# Mutating a minibinder against a Flavobacteriaceae phosphoglycerate mutase

The starting design is a 68-residue minibinder that sits against a strand-rich face of phosphoglycerate mutase from Flavobacteriaceae.

Target sequence: MRYLLLVLSIICFSCGNDTKQATVSEETTTTTYYLIRHAEKDRNTTDNPELTEQGKKRAAHWADHFKNIDLDAVYSTNYKRTLATAAPTAQKKGLTVQQYDPTKLYDENFQKATFGKNVLIVGHSNTTPTFVNTILGDHRYGDIPDTENGMLYTVWVHDNGTKAVREEKIPVN

Starting binder: QIRAGRLVLILTLRGRTPETPEYRLRIQLRGDPDSVRTLVLIAPRSASLAEVRAFAERIARQEEANWR

The binder's fourth strand pairs with a target strand, with backbone hydrogen bonds from binder V40 to target V165 and from binder I42 to target K163. The binder's helix lies alongside, bringing F55, I59, Q62 and E63 to target W156. Binder E22 and E63 form salt bridges with target R140 and R166, respectively.

All structures and outcomes here are computed predictions, with no experiment behind them. Each mutant is made from and compared with the parent, the best design so far.

## 1. L41I

Q: What does L41I do in the binder's pairing strand?

A: The predicted effect is positive, and this mutant becomes the parent. Leucine packs against target A164, whereas isoleucine only grazes T162, K163 and A164, and binder F55 loses its contact with target V157. These contacts do not explain the gain. Isoleucine's β-branched side chain favors strands, so it may steady the paired backbone.

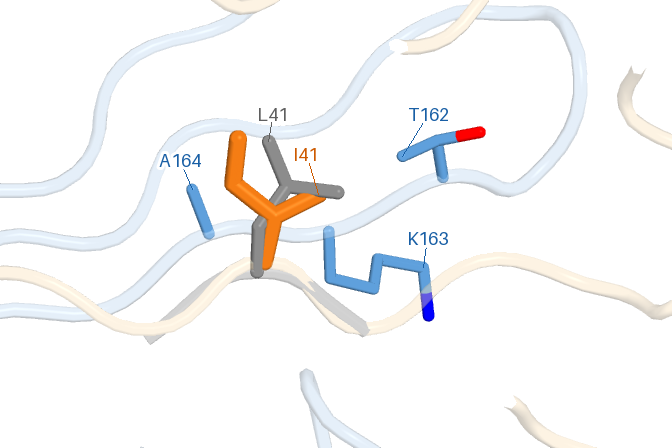
L41I beside target T162, K163 and A164, with the old side chain gray, the new one orange and target residues blue. Here and below, any dashes link polar atoms that lie close in one sampled model; the discussion ignores those that don't recur across predictions.

## 2. I42M

Q: How does I42M fare, one position along the strand?

A: It is level with the parent by the score. Methionine keeps both the packing against target L136 and the backbone hydrogen bond to K163, so either hydrophobic side chain seems to serve.

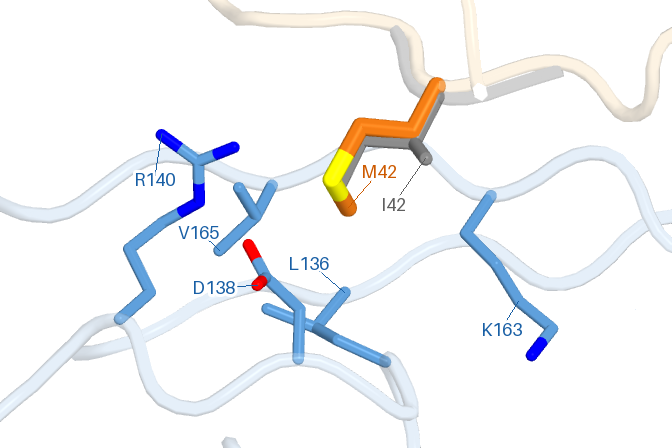
I42M with target L136, K163 and V165.

## 3. R16A

Q: What follows when R16A removes a charge from a binder loop?

A: The predicted effect is neutral. Neither residue has a lasting contact with the target. Binder R58 also loses its hydrogen bond to target T28, at no evident cost.

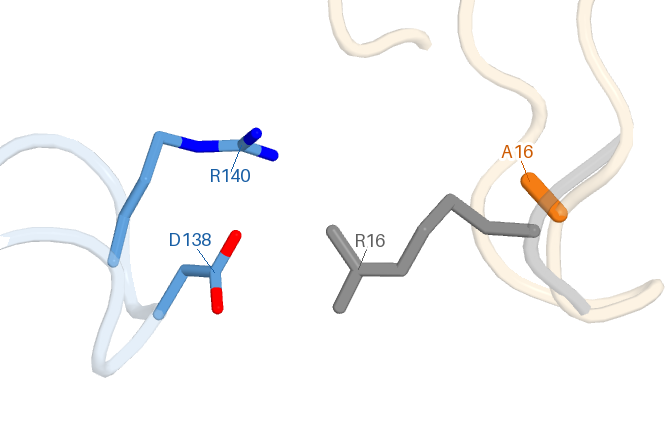
R16A near target D138 and R140.

## 4. F55Y

Q: What comes of adding a hydroxyl in the binder's helix with F55Y?

A: The mutant is far inferior by the score. Phenylalanine nestles among target W156, H158, T162, K163 and A164. Tyrosine hydrogen-bonds to the W156 backbone but no longer packs against W156 or A164. The new bond apparently cannot repay the loss of a close nonpolar fit.

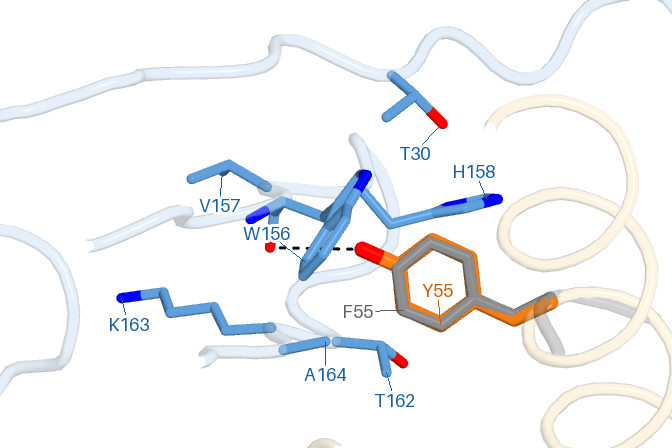
F55Y among target W156, H158, T162, K163 and A164.

## 5. R58K

Q: Does R58K, exchanging one positive helix residue for another, matter?

A: The score is essentially unchanged. Arginine hydrogen-bonds to target T28, including its backbone; lysine keeps the backbone bond and rests against T30. Binder R68 also approaches the like charge of target K67, without apparent penalty.

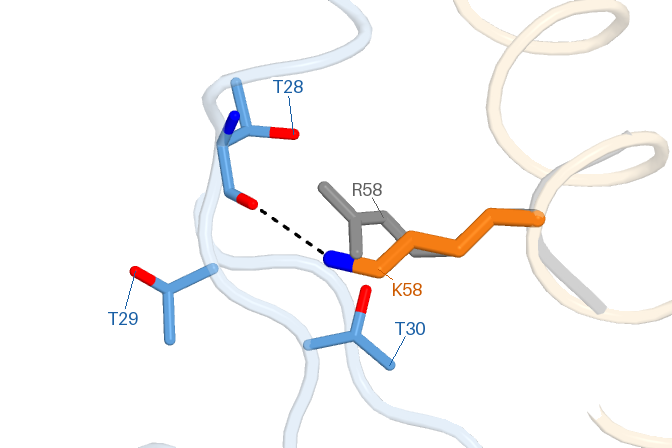
R58K with target T28, T29 and T30.

## 6. R16N

Q: How does R16N, a small polar replacement in the loop, compare?

A: It ties with the parent by the score. Like arginine, asparagine finds no stable partner on the target. The bond from binder R58 to target T28 again disappears, suggesting that it is dispensable.

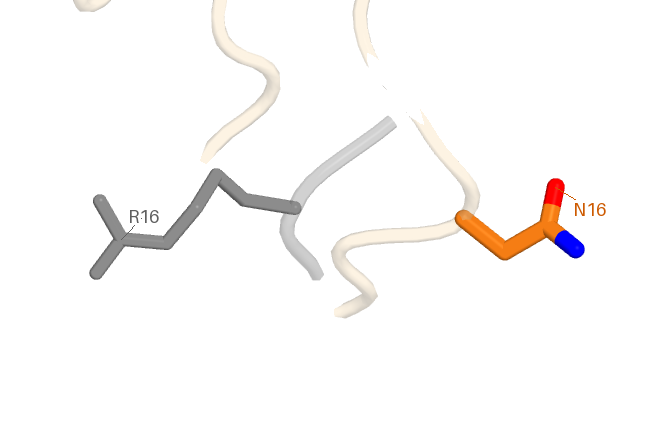
R16N, with no target residue near enough to draw.

## 7. Q62S

Q: What happens when Q62S shortens a polar side chain on the helix?

A: The predicted effect is negligible. Glutamine hydrogen-bonds to target T32 and W156, while serine keeps no regular contact. Those bonds may be worth little more than the bonds to water that they replace.

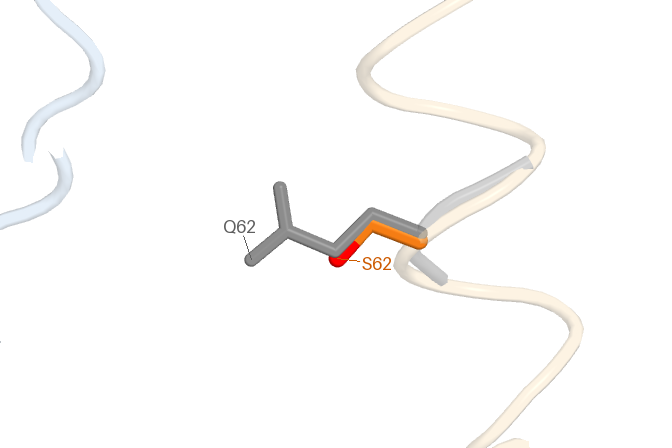
Q62S, with no target residue within drawing range.

## 8. R16K

Q: What does R16K do, keeping the loop's positive charge?

A: By the score, it makes no real difference. Unlike arginine, lysine forms a salt bridge with target D138, but it also sits near the positive R140. Attraction and repulsion may offset each other.

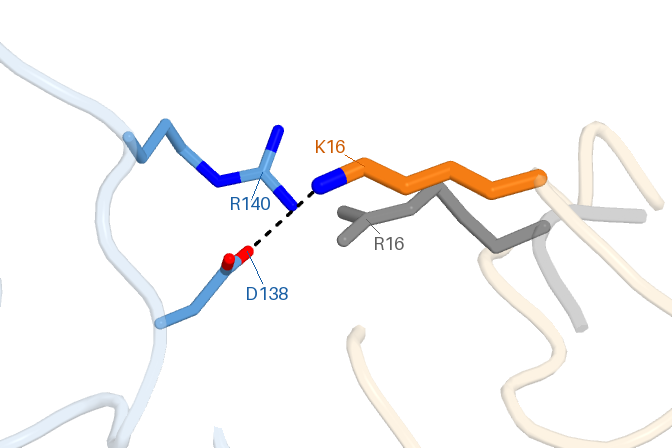
R16K beside target D138 and R140.

## 9. E51K

Q: What follows from the charge reversal E51K on the helix?

A: The predicted effect is neutral. Both side chains only brush target N160, so charge seems unimportant here. The binder shifts position, and its L13 gains a contact with target L6, without changing its standing.

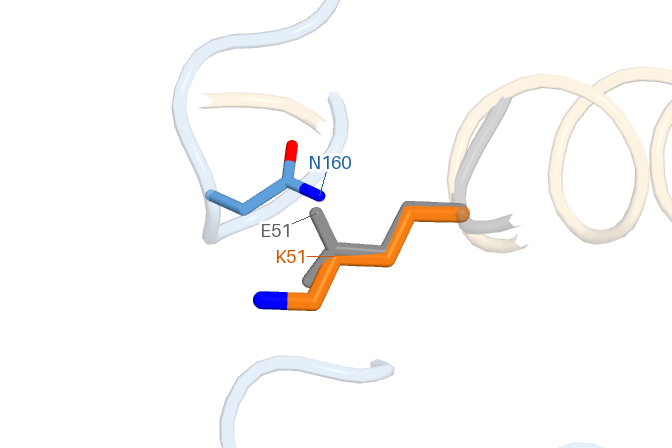
E51K near target N160.

## 10. V40A

Q: How does the pairing strand respond to V40A?

A: The mutant matches the parent by the score. The hydrogen bond to target V165 uses the backbone, and alanine keeps it. The binder moves, taking its E22 away from the like charge of target D138 and its I42 off target L136.

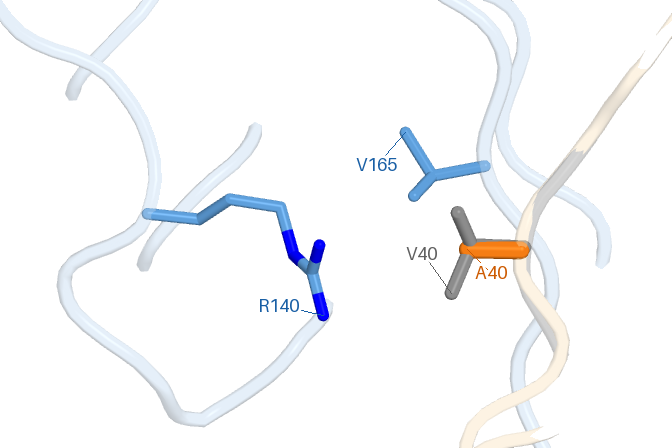
V40A with target R140 and V165.

## 11. F55H

Q: What does F55H do with a smaller, more polar ring?

A: The predicted effect is strongly negative. Histidine retains packing against target H158 and T162 but loses W156, K163 and A164. The binder shifts, and its E57 picks up a contact with target F13. Histidine and tyrosine both give up packing on W156 and A164, suggesting that this site needs a nonpolar ring of phenylalanine's shape.

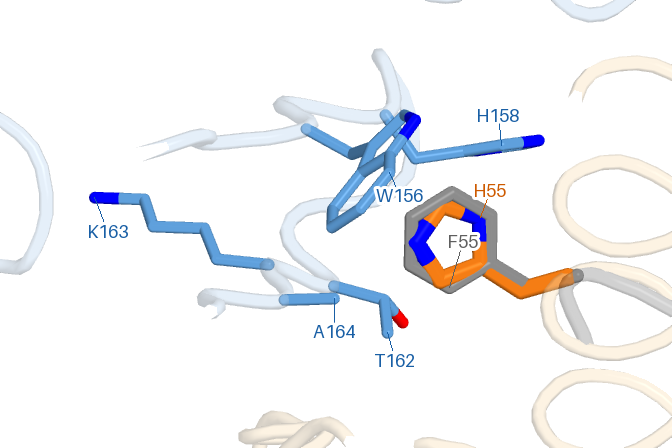
F55H among target W156, H158, T162, K163 and A164.

## 12. N66L

Q: What happens when N66L makes the end of the helix more hydrophobic?

A: The score stays about where it was. Asparagine and leucine both lie against target I69, so this contact seems indifferent to polarity.

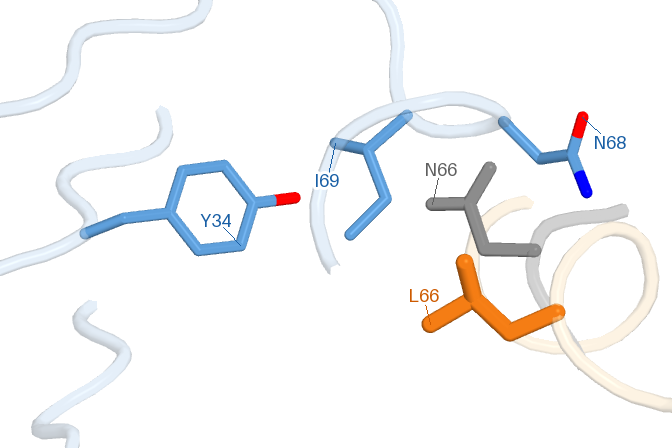
N66L with target Y34, N68 and I69.

## 13. I59H

Q: How does I59H fare, one helical turn from binder F55?

A: It is far inferior to the parent by the score. Histidine still touches target W156, as isoleucine does, but the binder is displaced. Binder L39 loses contact with target R166, F55 with K163, and R58 its bond to T28. A flat polar ring probably fits poorly in the aliphatic side chain's place, disturbing its neighbors.

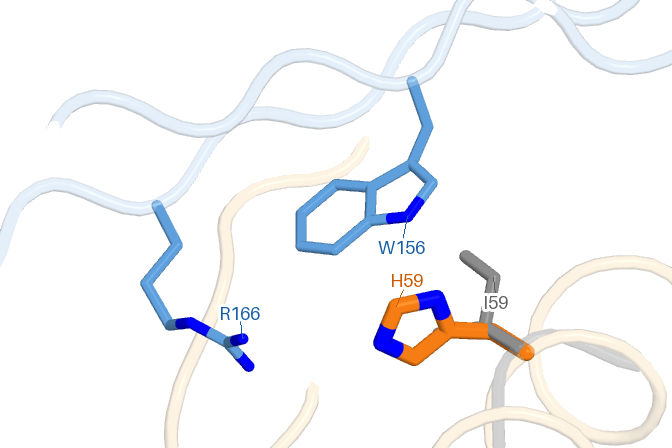
I59H with target W156 and R166.

## 14. A43M

Q: What does A43M do in the loop just beyond the pairing strand?

A: The predicted effect is negative. Alanine only skims target T162; methionine packs against it, while binder I42 loses target L136. V40A sheds that same contact harmlessly, so crowding near the strand's end is a more plausible cause, though the contacts do not establish it.

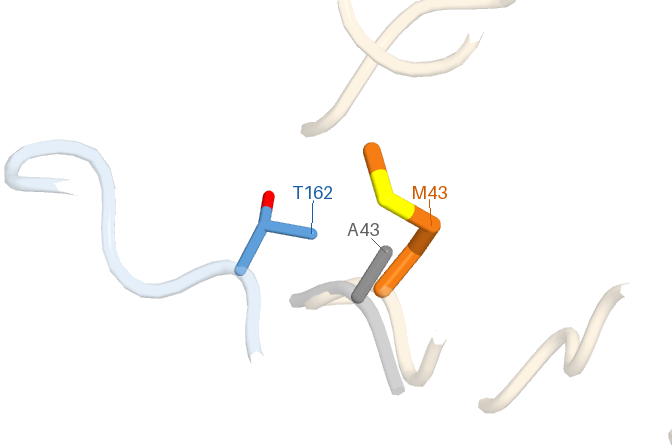
A43M beside target T162.

## 15. R58Q

Q: What comes of removing a positive charge from the helix with R58Q?

A: The mutant is on a par with the parent by the score. Glutamine trades arginine's hydrogen bonds to target T28 for one to T30. These threonines appear to accept several polar partners, charged or not.

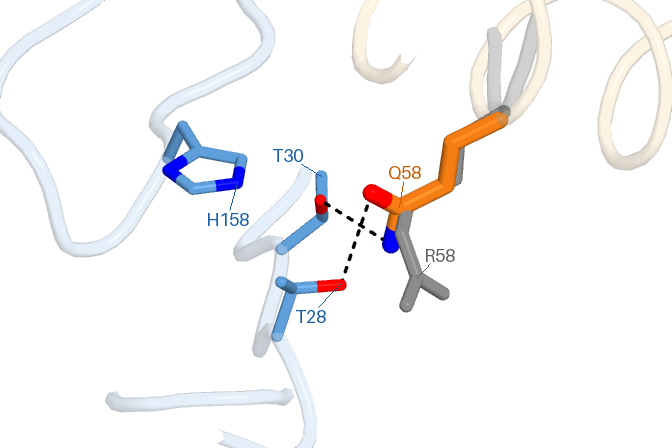
R58Q with target T28, T30 and H158.

## 16. Q62L

Q: How does Q62L, a nonpolar replacement on the helix, compare?

A: The predicted effect is again neutral. Leucine gives up the hydrogen bonds to target T32 and W156, making only slight contact with them and T30. As the binder shifts, its R68 bonds to the backbone of target H65 and its R58 loses the bond to T28. Together with Q62S, this suggests that glutamine's bonds are optional.

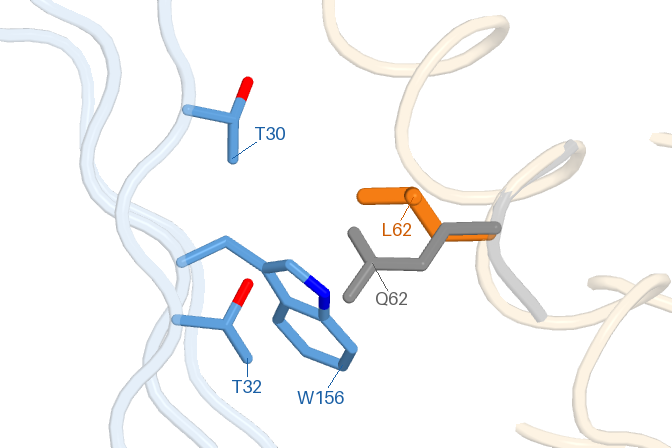
Q62L with target T30, T32 and W156.

## 17. A47V

Q: What does A47V do in the loop leading into the helix?

A: The mutant is superior by the score and becomes the parent. Alanine has only a glancing contact with target T162, whereas valine packs against N160. Its two extra methyl groups likely fill space beside this target loop, although binder I42 loses its contact with target L136.

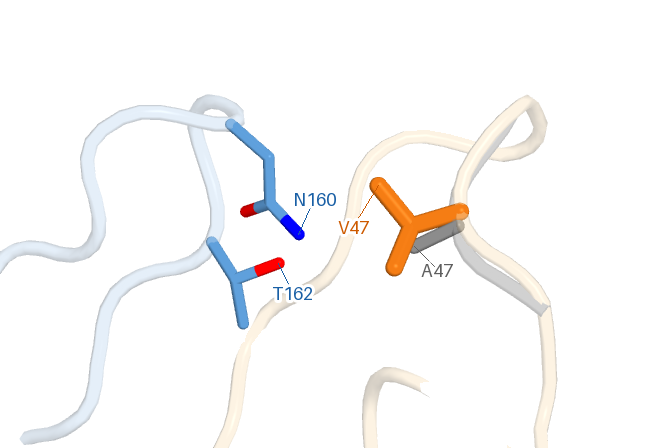
A47V with target N160 and T162.

## What this target wants

The best design is L41I/A47V. It is far superior to the start by the score, and its interface is predicted with confidence.

Final binder: QIRAGRLVLILTLRGRTPETPEYRLRIQLRGDPDSVRTLVIIAPRSVSLAEVRAFAERIARQEEANWR

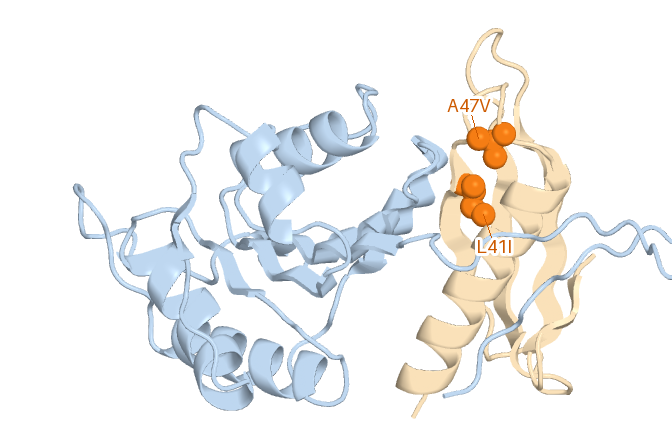
The final complex, with the target pale blue, the binder pale orange and the side chains changed by L41I/A47V as orange spheres.

The predictions favor a paired strand beside a snug nonpolar patch. Binder positions 40 and 42 supply backbone bonds to target V165 and K163 and tolerate the side-chain changes tried, while position 41 does better with β-branched isoleucine than with leucine. On the helix, phenylalanine at 55 and aliphatic isoleucine at 59 appear to anchor the binder on target W156 and its surroundings. In the connecting loop, the predictions favor small alanine at 43 and valine at 47, against target N160.

Binder positions 16, 51, 58, 62 and 66 accept the substitutions tried, and gaining or losing polar contacts there changes little. The salt bridges from binder E22 and E63 persist in the final design but are untested. The predictions argue against polar rings at 55 or 59 and a long side chain at 43.